The target is a cell wall hydrolase involved in spore germination. Its binding site combines loops rich in tryptophan and proline with a neighboring strand and a helix near the N-terminus.

Target sequence: MSRRKSRWHNACVALAAMAEAEVPVTAPASPPPPPPKPPAPTAPAPPPSDEAVDILARTIWGEARGEPVRGKEAVACVVLNRVARSLDRPGGYWWGGSVVEVCHKPWQFSCWNEGDPNRAKLLKVTPRDPAFAACLRIARRALAGRLPDPTAGATHYHARGIHPPWAWRLIPCAEIGRHLFYNDVE

Starting minibinder, 69 residues and mostly helical: MKSPEQIAYEIQKKYVKKFDEAYEEAEKKGYSEEKLAKKLEKLHEEMKKEMYKEFGDDYKKYLYIINIK

This is the structural model for those sequences.
């Protein structure tokens, strides 16, 4: 089962890469763009808001409540990486310029969509749920700038076995749990 | 009236399904890697044309994560 999915995915990525060979090289071209560099701090960052922690935690729970801890951390980092890219290039990305804005951007995280069957669960979950308690801890660490990014700057991901066209010919920068992460989507 | 974000989501979700079907067909019928790649390239170009028809040169702004459960 897992070998079959990996075979087709890798084969299509390799063939697409060869079809795009505009640059004949014995080594790969320049690596994908690095993640945005952290800003140089001139003053201590304010503590994260309770709203940002809550909304991020609910987003992680809705996207990754069944994933291992590293998978939950990866989703948190995707949200932060989207914020960082939006701030680095204002107007270049429509994802939103804050954690709350990114998480709530319509049609980006389906758990927030009106009419999604998981939305009611998402709004009702409390820290008594062990997975949500873990999501809260991860969200606090992420927003405090204390969560290492296991995804090398990913802004996109999809579940294994799903084949989004935006991922066509891209090589995942990380595979964590059941998700494939990408840091070079244009 | 649907927002641009909703339209973009619906187009991309449609093509996720078409990609998934192409992978399933390739496994069922034993397509070569080259045949599958050509089919996916055609679907990808069709999606870009549909996105371009809706959004013009701005269509790349509307490429999204699709988390399918």
């Amino acid at each position: 089962m897992s070998r079959r999915k990996s075979r087709w995915h890798n084969a299509c990525v390799a063939l697409a890469a060869m079809a795009e060979a505009e640059v004949p090289v014995t080594a790969p071209a320049s690596p994908p763009p690095p993640p945005p560099k952290p800003p140089a701090p001139t003053a201590p960052a304010p503590p994260p808001s309770d709203e940002a922690v809550d909304i991020l935690a609910r987003t992680i729970w809705g996207e990754a409540r069944g994933e291992p801890v590293r998978g939950k951390e990866a989703v948190a980092c995707v949200v932060l990486n989207r914020v960082a890219r939006s701030l680095d290039r204002p107007g270049g990305y429509w994802w939103g310029g804050s954690v709350v804005e990114v998480c709530h951007k319509p049609w980006q995280f389906s758990c927030w969509n009106e009419g999604d069957p998981n939305r009611a669960k998402l709004l009702k979950v409390t820290p008594r749920d062990p997975a949500f308690a873990a999501c809260l801890r991860i969200a606090r660490r992420a927003l405090a700038g204390r969560l290492p990014d296991p995804t090398a700057g990913a802004t996109h991901y999809h579940a294994r076995g799903i084949h989004p066209p935006w991922a066509w010919r891209l090589i995942p920068c990380a595979e964590i749990g059941r998700h494939l992460f990408y840091n070079d989507v244009e | 009236m649907k927002s641009p974000e909703q339209i973009a989501y619906e187009i991309q979700k449609k093509y996720v399904k078409k990609f998934d079907e192409a992978y399933e067909e390739a496994e069922k019928k034993g397509y070569s890697e080259e045949k599958l790649a050509k089919k996916l390239e055609k679907l990808h170009e069709e999606m870009k044309k549909e996105m371009y028809k809706e959004f013009g040169d701005d269509y790349k702004k509307y490429l999204y994560i699709i988390n399918i459960k």

However plausible they look, the structures and binding effects here are all computed rather than measured. Each variant makes its swaps in the parent, meaning the best binder so far.

## Variant 1: Y9->L/D20->L

In binder helix 1, Y9 rests on target W107, and D20 hydrogen bonds to the backbone and side chain of target H163. By the model's reckoning, this variant binds more weakly than the parent. It has no reliable pose, but leucine cannot supply aspartate's hydrogen bonds and may also be a poor substitute for tyrosine's ring.

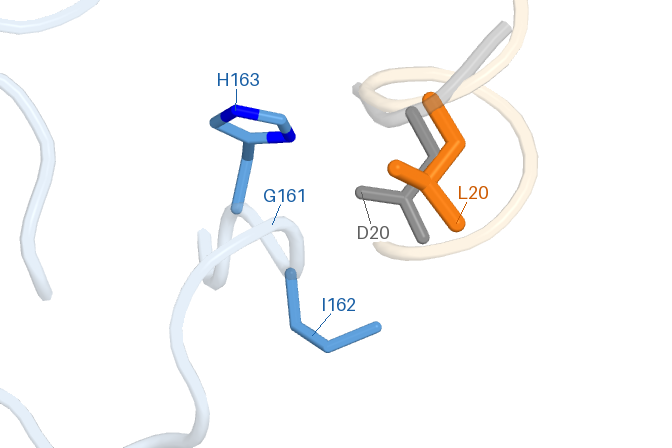
D20->L laid onto the parent's pose, with the old side chain gray, the new one orange, and target G161, I162 and H163 blue. These views use one predicted model apiece and draw its polar contacts as dashes; the description keeps to bonds found in a majority of the models.

## Variant 2: Q6->T/D20->I

Binder Q6 also lies against target W107, and D20 is again the partner of target H163. The result is a looser predicted binder than the parent. Its placement is uncertain, though losing D20's polar side chain is a plausible cause shared with the previous variant.

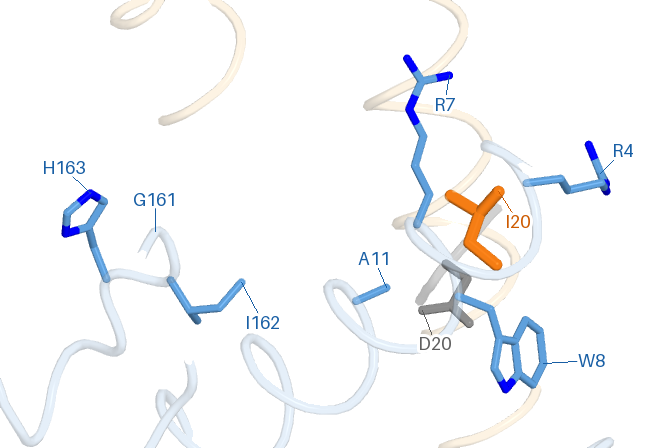
D20->I near target R7, W8, I162 and H163.

## Variant 3: Y23->I/M47->W

Y23 in helix 1 touches target W8, C12 and H163, while M47 in helix 2 sits on target P165. Placed in the parent, these swaps shift predicted binding very favorably, and both carry forward.

I23 keeps target W8 and H163, and W47 spans target P165 and W166. Binder E27 and Y31 pick up target R7, although D20's bond to the target backbone is among the contacts lost. The broad indole probably covers the proline and tryptophan surface better, but neither swap is tested alone.

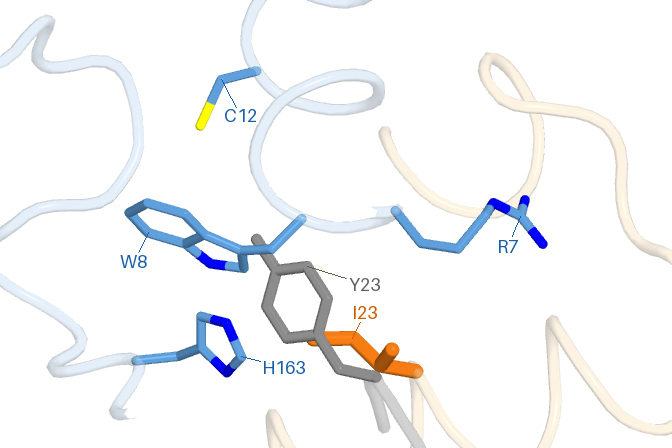
Y23->I beside target R7, W8, C12 and H163.

## Variant 4: A26->L/E33->R

Binder A26 makes a backbone hydrogen bond to target R7, and E33 forms a salt bridge with that arginine while touching target N10. Carrying these swaps, the binder is impaired in modelled binding. L26 only grazes R7, and R33 lies on target N10 and A14. Reversing the charge near an arginine may hurt, even though binder E27 takes over the salt bridge.

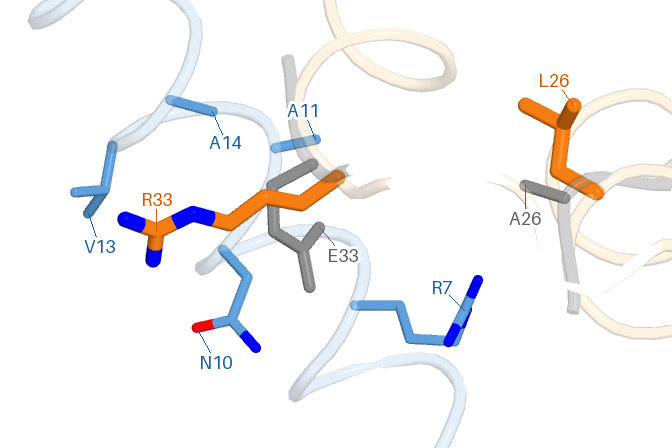
A26->L/E33->R with target R7, N10 and A14.

## Variant 5: Q12->W/E34->S

Q12 in helix 1 touches target P165 and hydrogen bonds to W166, while E34 in helix 2 meets target M18. This variant is expected to bind far more weakly than the parent. W12 covers target P164 and P165 without the hydrogen bond, binder V16 loses P164, and S34 hardly reaches the target. Crowding at position 12 and lost packing at 34 could both contribute.

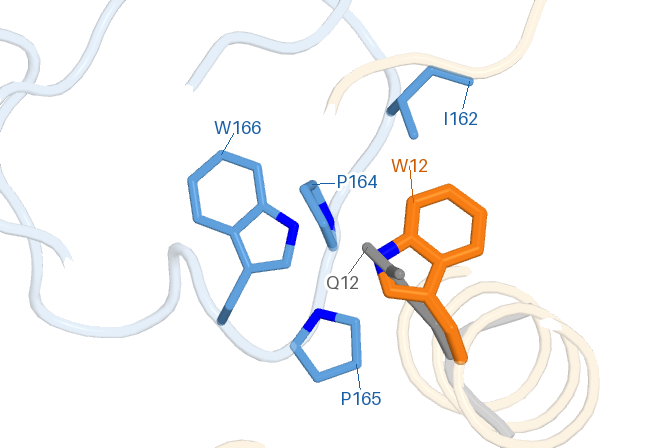
Q12->W by target P164, P165 and W166.

## Variant 6: V16->Y/Y62->R

V16 in helix 1 contacts target P164, and Y62 in helix 3 contacts target W94. The outcome is a predicted affinity loss. Y16 spreads along target I162 through P165, but R62 finds no lasting partner. The wider coverage may not repay the aromatic packing given up at W94.

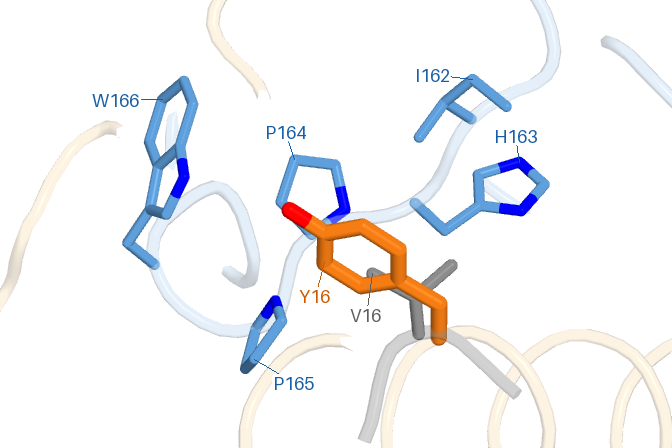
V16->Y along target I162 through W166.

## Variant 7: E5->F/Q12->F

Binder E5 lies against target P106 and W107, and Q12 against target P165 and W166. The model rates this variant a weaker binder than the parent. F5 keeps the same neighbors, while F12 covers target P164 through W166 without hydrogen bonding, and binder Y15 loses P165. Again, a ring at position 12 may disturb nearby packing.

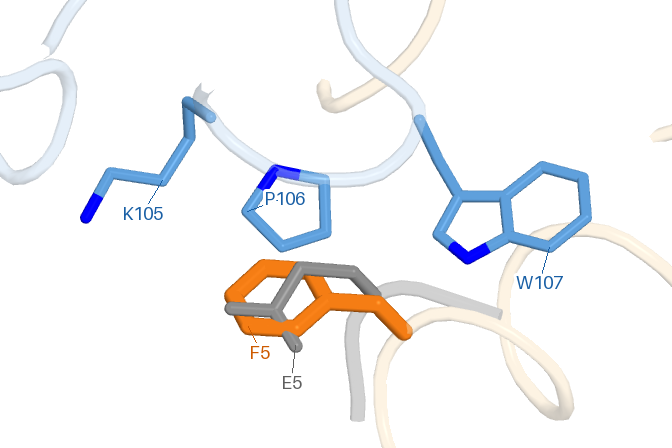
E5->F with target K105, P106 and W107.

## Variant 8: E5->K/K61->F

Binder E5 touches target P106 and W107, and K61 in helix 3 leans on target W94. The resulting binder is predicted to be far looser than the parent. No trustworthy pose emerges, so repulsion between the new lysine and target K105 is only a guess.

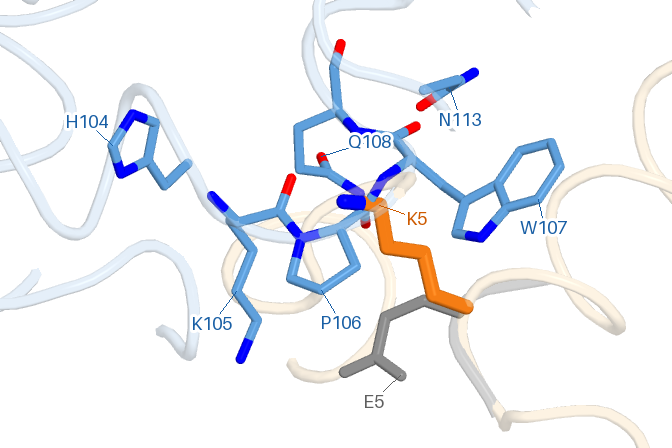
E5->K laid onto the parent's pose near target K105, P106 and W107.

## Variant 9: E27->D/I66->W

E27 in helix 1 contacts target R7, and I66 in the binder's short strand nestles against target R82, F109 and Y157. These swaps leave computed binding about where it was, so the parent stays. D27 forms a salt bridge with R7, while W66 leaves the old patch and only brushes target W107 and W166. A gain and a loss may be cancelling.

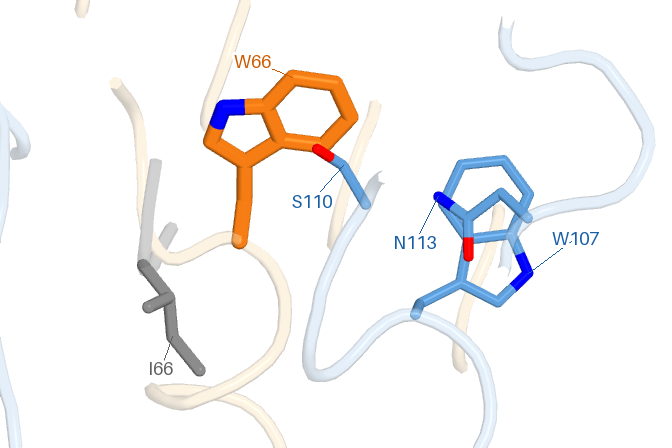
I66->W near target W107, S110 and N113, with the parent laid onto the new pose.

## Variant 10: L63->Q/I65->Q

Binder L63, in a loop, and I65, in the strand, make only glancing contact with target W166. With both glutamines, predicted binding is essentially unchanged, and neither is kept. Q63 remains peripheral, while Q65 hydrogen bonds to target Q108 and makes a backbone bond with W166. Those bonds may merely replace ones to water.

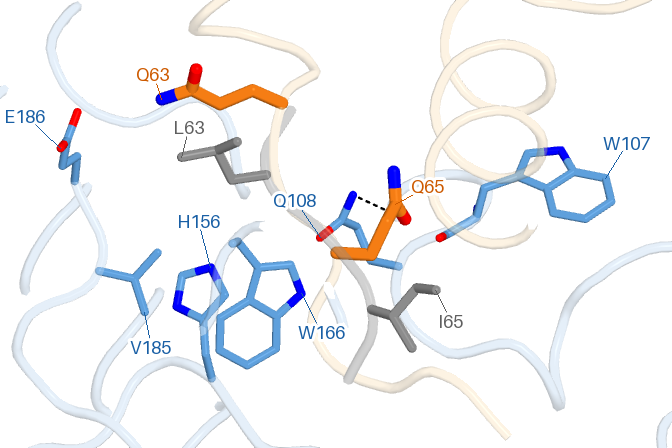
L63->Q/I65->Q with target Q108, W166 and E186.

## Variant 11: Q6->A/E41->K

Binder Q6 rests on target W107. E41 in helix 2 touches target L15, hydrogen bonds to W168 and forms a salt bridge with R169. Expect far weaker modelled binding than the parent's. A6 still reaches W107, but K41 lies on L15 and W168 with the polar bonds gone. A positive charge beside R169 is the likeliest problem.

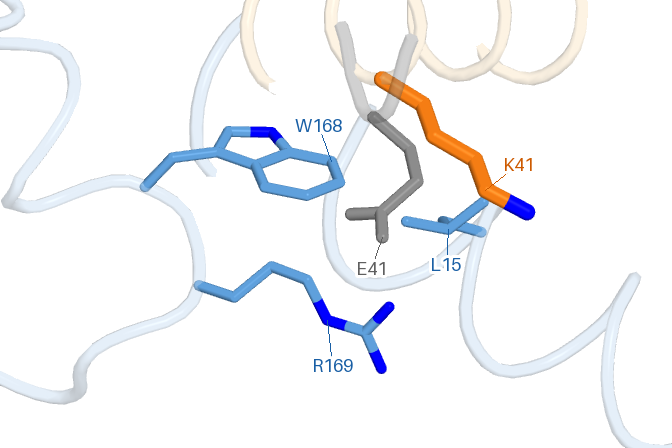
E41->K among target L15, W168 and R169.

## Variant 12: Q12->F/A26->Y

Binder Q12 engages target P165 and W166, and A26 has its backbone bond to target R7. The prediction is a large affinity loss. Both new rings could crowd the interface, but there is no dependable pose to show why it suffers.

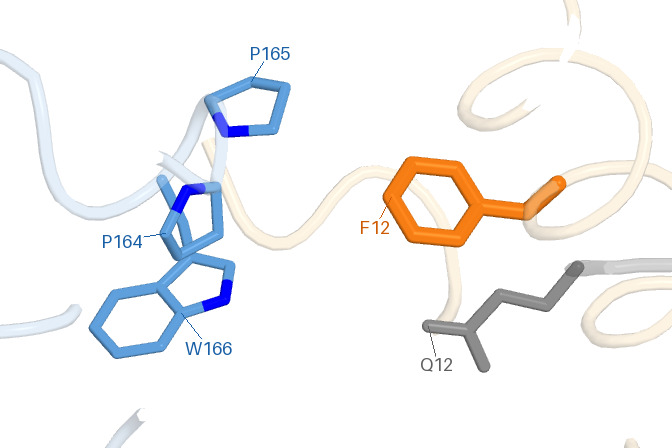
Q12->F by target P164, P165 and W166.

## Variant 13: E27->D/E41->I

Binder E27 touches target R7, while E41 bonds to target W168 and R169. By the model's reckoning, this is a much weaker binder than the parent. D27 again pairs with R7, but I41 retains only target L15. Since E27->D also appeared in a neutral variant, suspicion falls on losing the acid at 41.

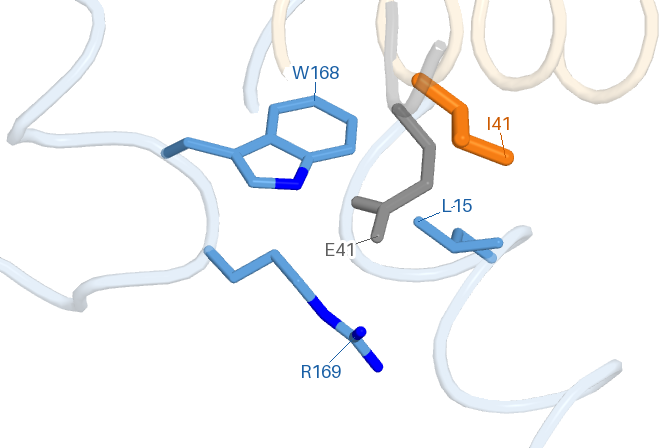
E41->I among target L15, W168 and R169.

## Variant 14: Q12->I/D58->L

Binder Q12 contacts target P165 and W166, whereas D58 in helix 3 has no consistent target partner. The result is predicted to bind about as tightly as the parent, which is retained. I12 touches both of glutamine's partners, and L58 stays off the interface. This suggests Q12's hydrogen bond is dispensable, and that aromatic bulk was the likelier trouble there.

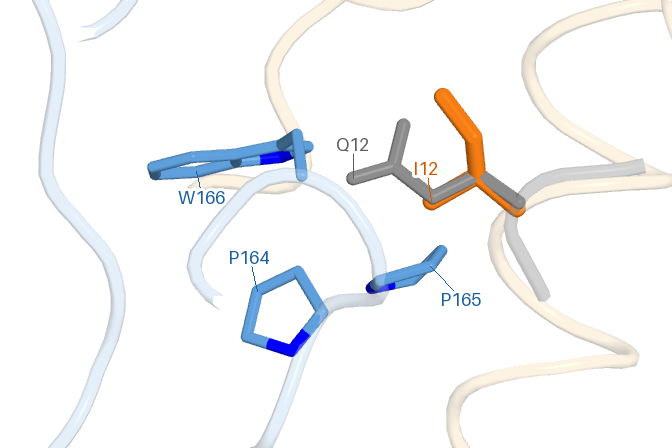
Q12->I by target P164, P165 and W166.

## Variant 15: Y64->Q/I66->G

In the binder's strand, Y64 skims target R82, Q108 and W166, while I66 sits against target R82, F109 and Y157. Together the swaps shift predicted binding favorably, making this the new parent.

Q64 gains a backbone hydrogen bond with W166, and G66 pairs backbone to backbone with Y157. Binder I65 takes over the patch that I66 held. The strand appears to reseat itself, adding backbone bonds while keeping that patch covered, though either swap could be responsible.

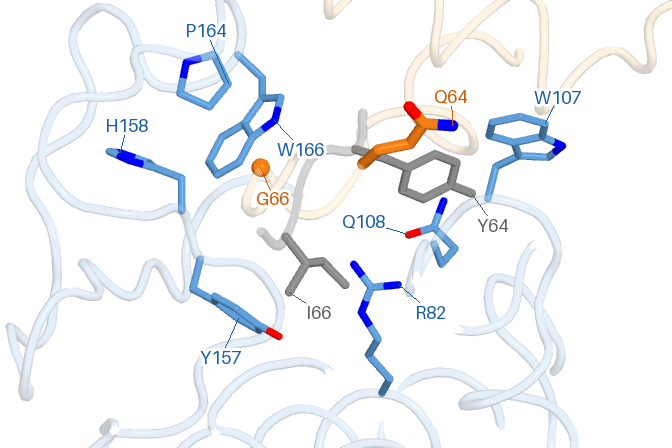
Y64->Q/I66->G with target R82, Y157 and W166.

## Variant 16: V16->N/E41->W

Binder V16 now touches target I162, and E41 still bonds to target W168 and R169. Carrying these swaps, the binder is severely impaired in predicted binding. N16 moves to target P164, W41 contacts only target L15, and binder N67 loses its hydrogen bond to target E63. Removing the acid at 41 is again a likely cause, perhaps compounded by a polar residue at 16.

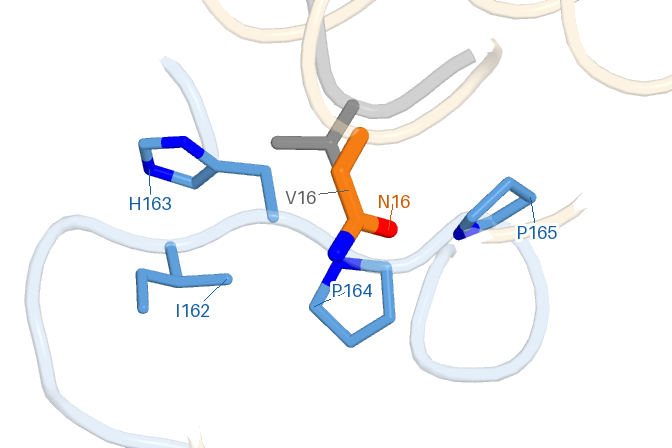
V16->N along target I162 through P165.

## Variant 17: E5->R/L40->I

Binder E5 lies on target P106 and W107, and L40 in helix 2 on target W168. This variant is expected to bind far more weakly than the parent. R5 keeps only W107, and I40 still meets W168, but binder E34, A37 and I65 lose packing. Arginine may be repelled by target K105, and beta-branched isoleucine may shift how helix 2 sits.

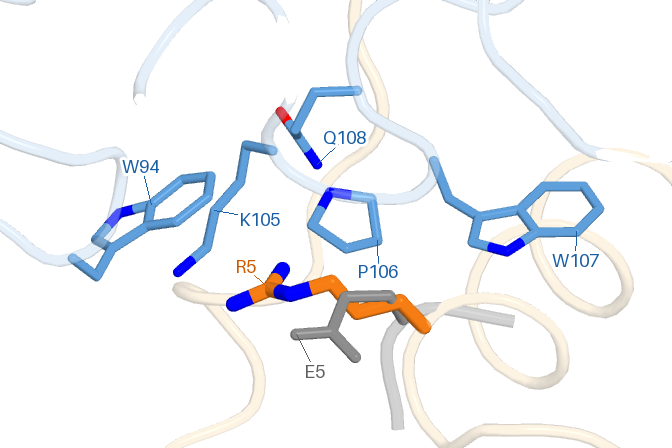
E5->R near target K105, P106 and W107.

## Variant 18: E41->D/G66->I

Binder E41 bonds to target W168 and R169, and G66 pairs with the backbone of target Y157. The outcome is a predicted affinity gain, and both swaps are kept.

D41 preserves the polar bonds, while binder F19 and A37 gain contact with W168, perhaps because the shorter acid draws the surfaces together. I66 pairs with the backbones of target Y157 and A159 and fits against H158, I162 and P164. With I65 holding the old patch, the restored isoleucine seems to have a different job. The swaps' separate shares are unknown.

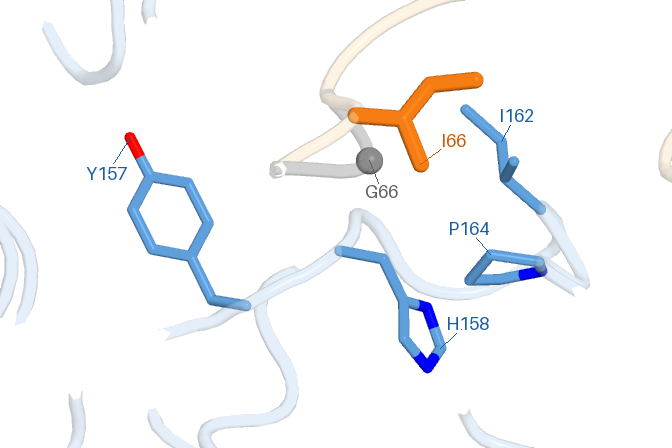
G66->I with target Y157, H158, I162 and P164.

## The overall best and what the target wants

Variant 18 is the best design, predicted to bind far better than the start and with a confidently modelled interface. Its net swaps are Y23->I/E41->D/M47->W/Y64->Q.

Final sequence: MKSPEQIAYEIQKKYVKKFDEAIEEAEKKGYSEEKLAKKLDKLHEEWKKEMYKEFGDDYKKYLQIINIK

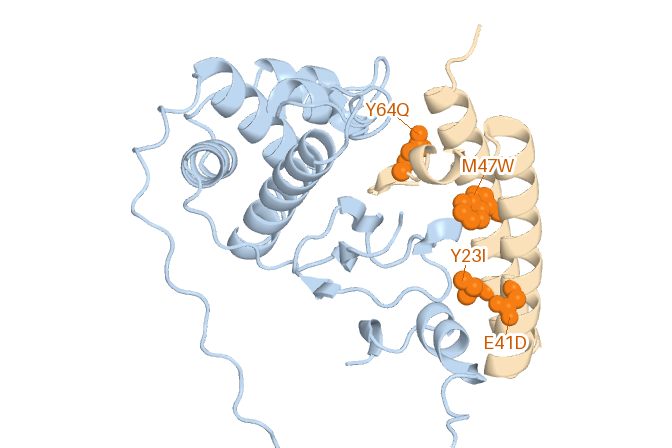
The final complex, with the target pale blue, the binder pale orange, and side chains that differ from the start as orange spheres.

The predictions favor hydrophobic coverage of target I162 through W168, supplied by binder V16, F19, I23, L40 and W47. Around that surface they favor acids: binder D20 for target H163, and a carboxylate at 41 for target W168 and R169. They also favor a binder strand paired with target Y157 and A159, with Q64 bonding to target W166 and isoleucines at 65 and 66 covering separate patches.

At the start of helix 1, the favored binder keeps E5 near target K105, with Q6 and Y9 on target W107. Since the swaps came in pairs, single-position rules are inferences, but the predictions repeatedly disfavor a positive charge at binder position 5, an aromatic ring at 12, an aliphatic residue at 20 and, most strongly, loss of the acid at 41.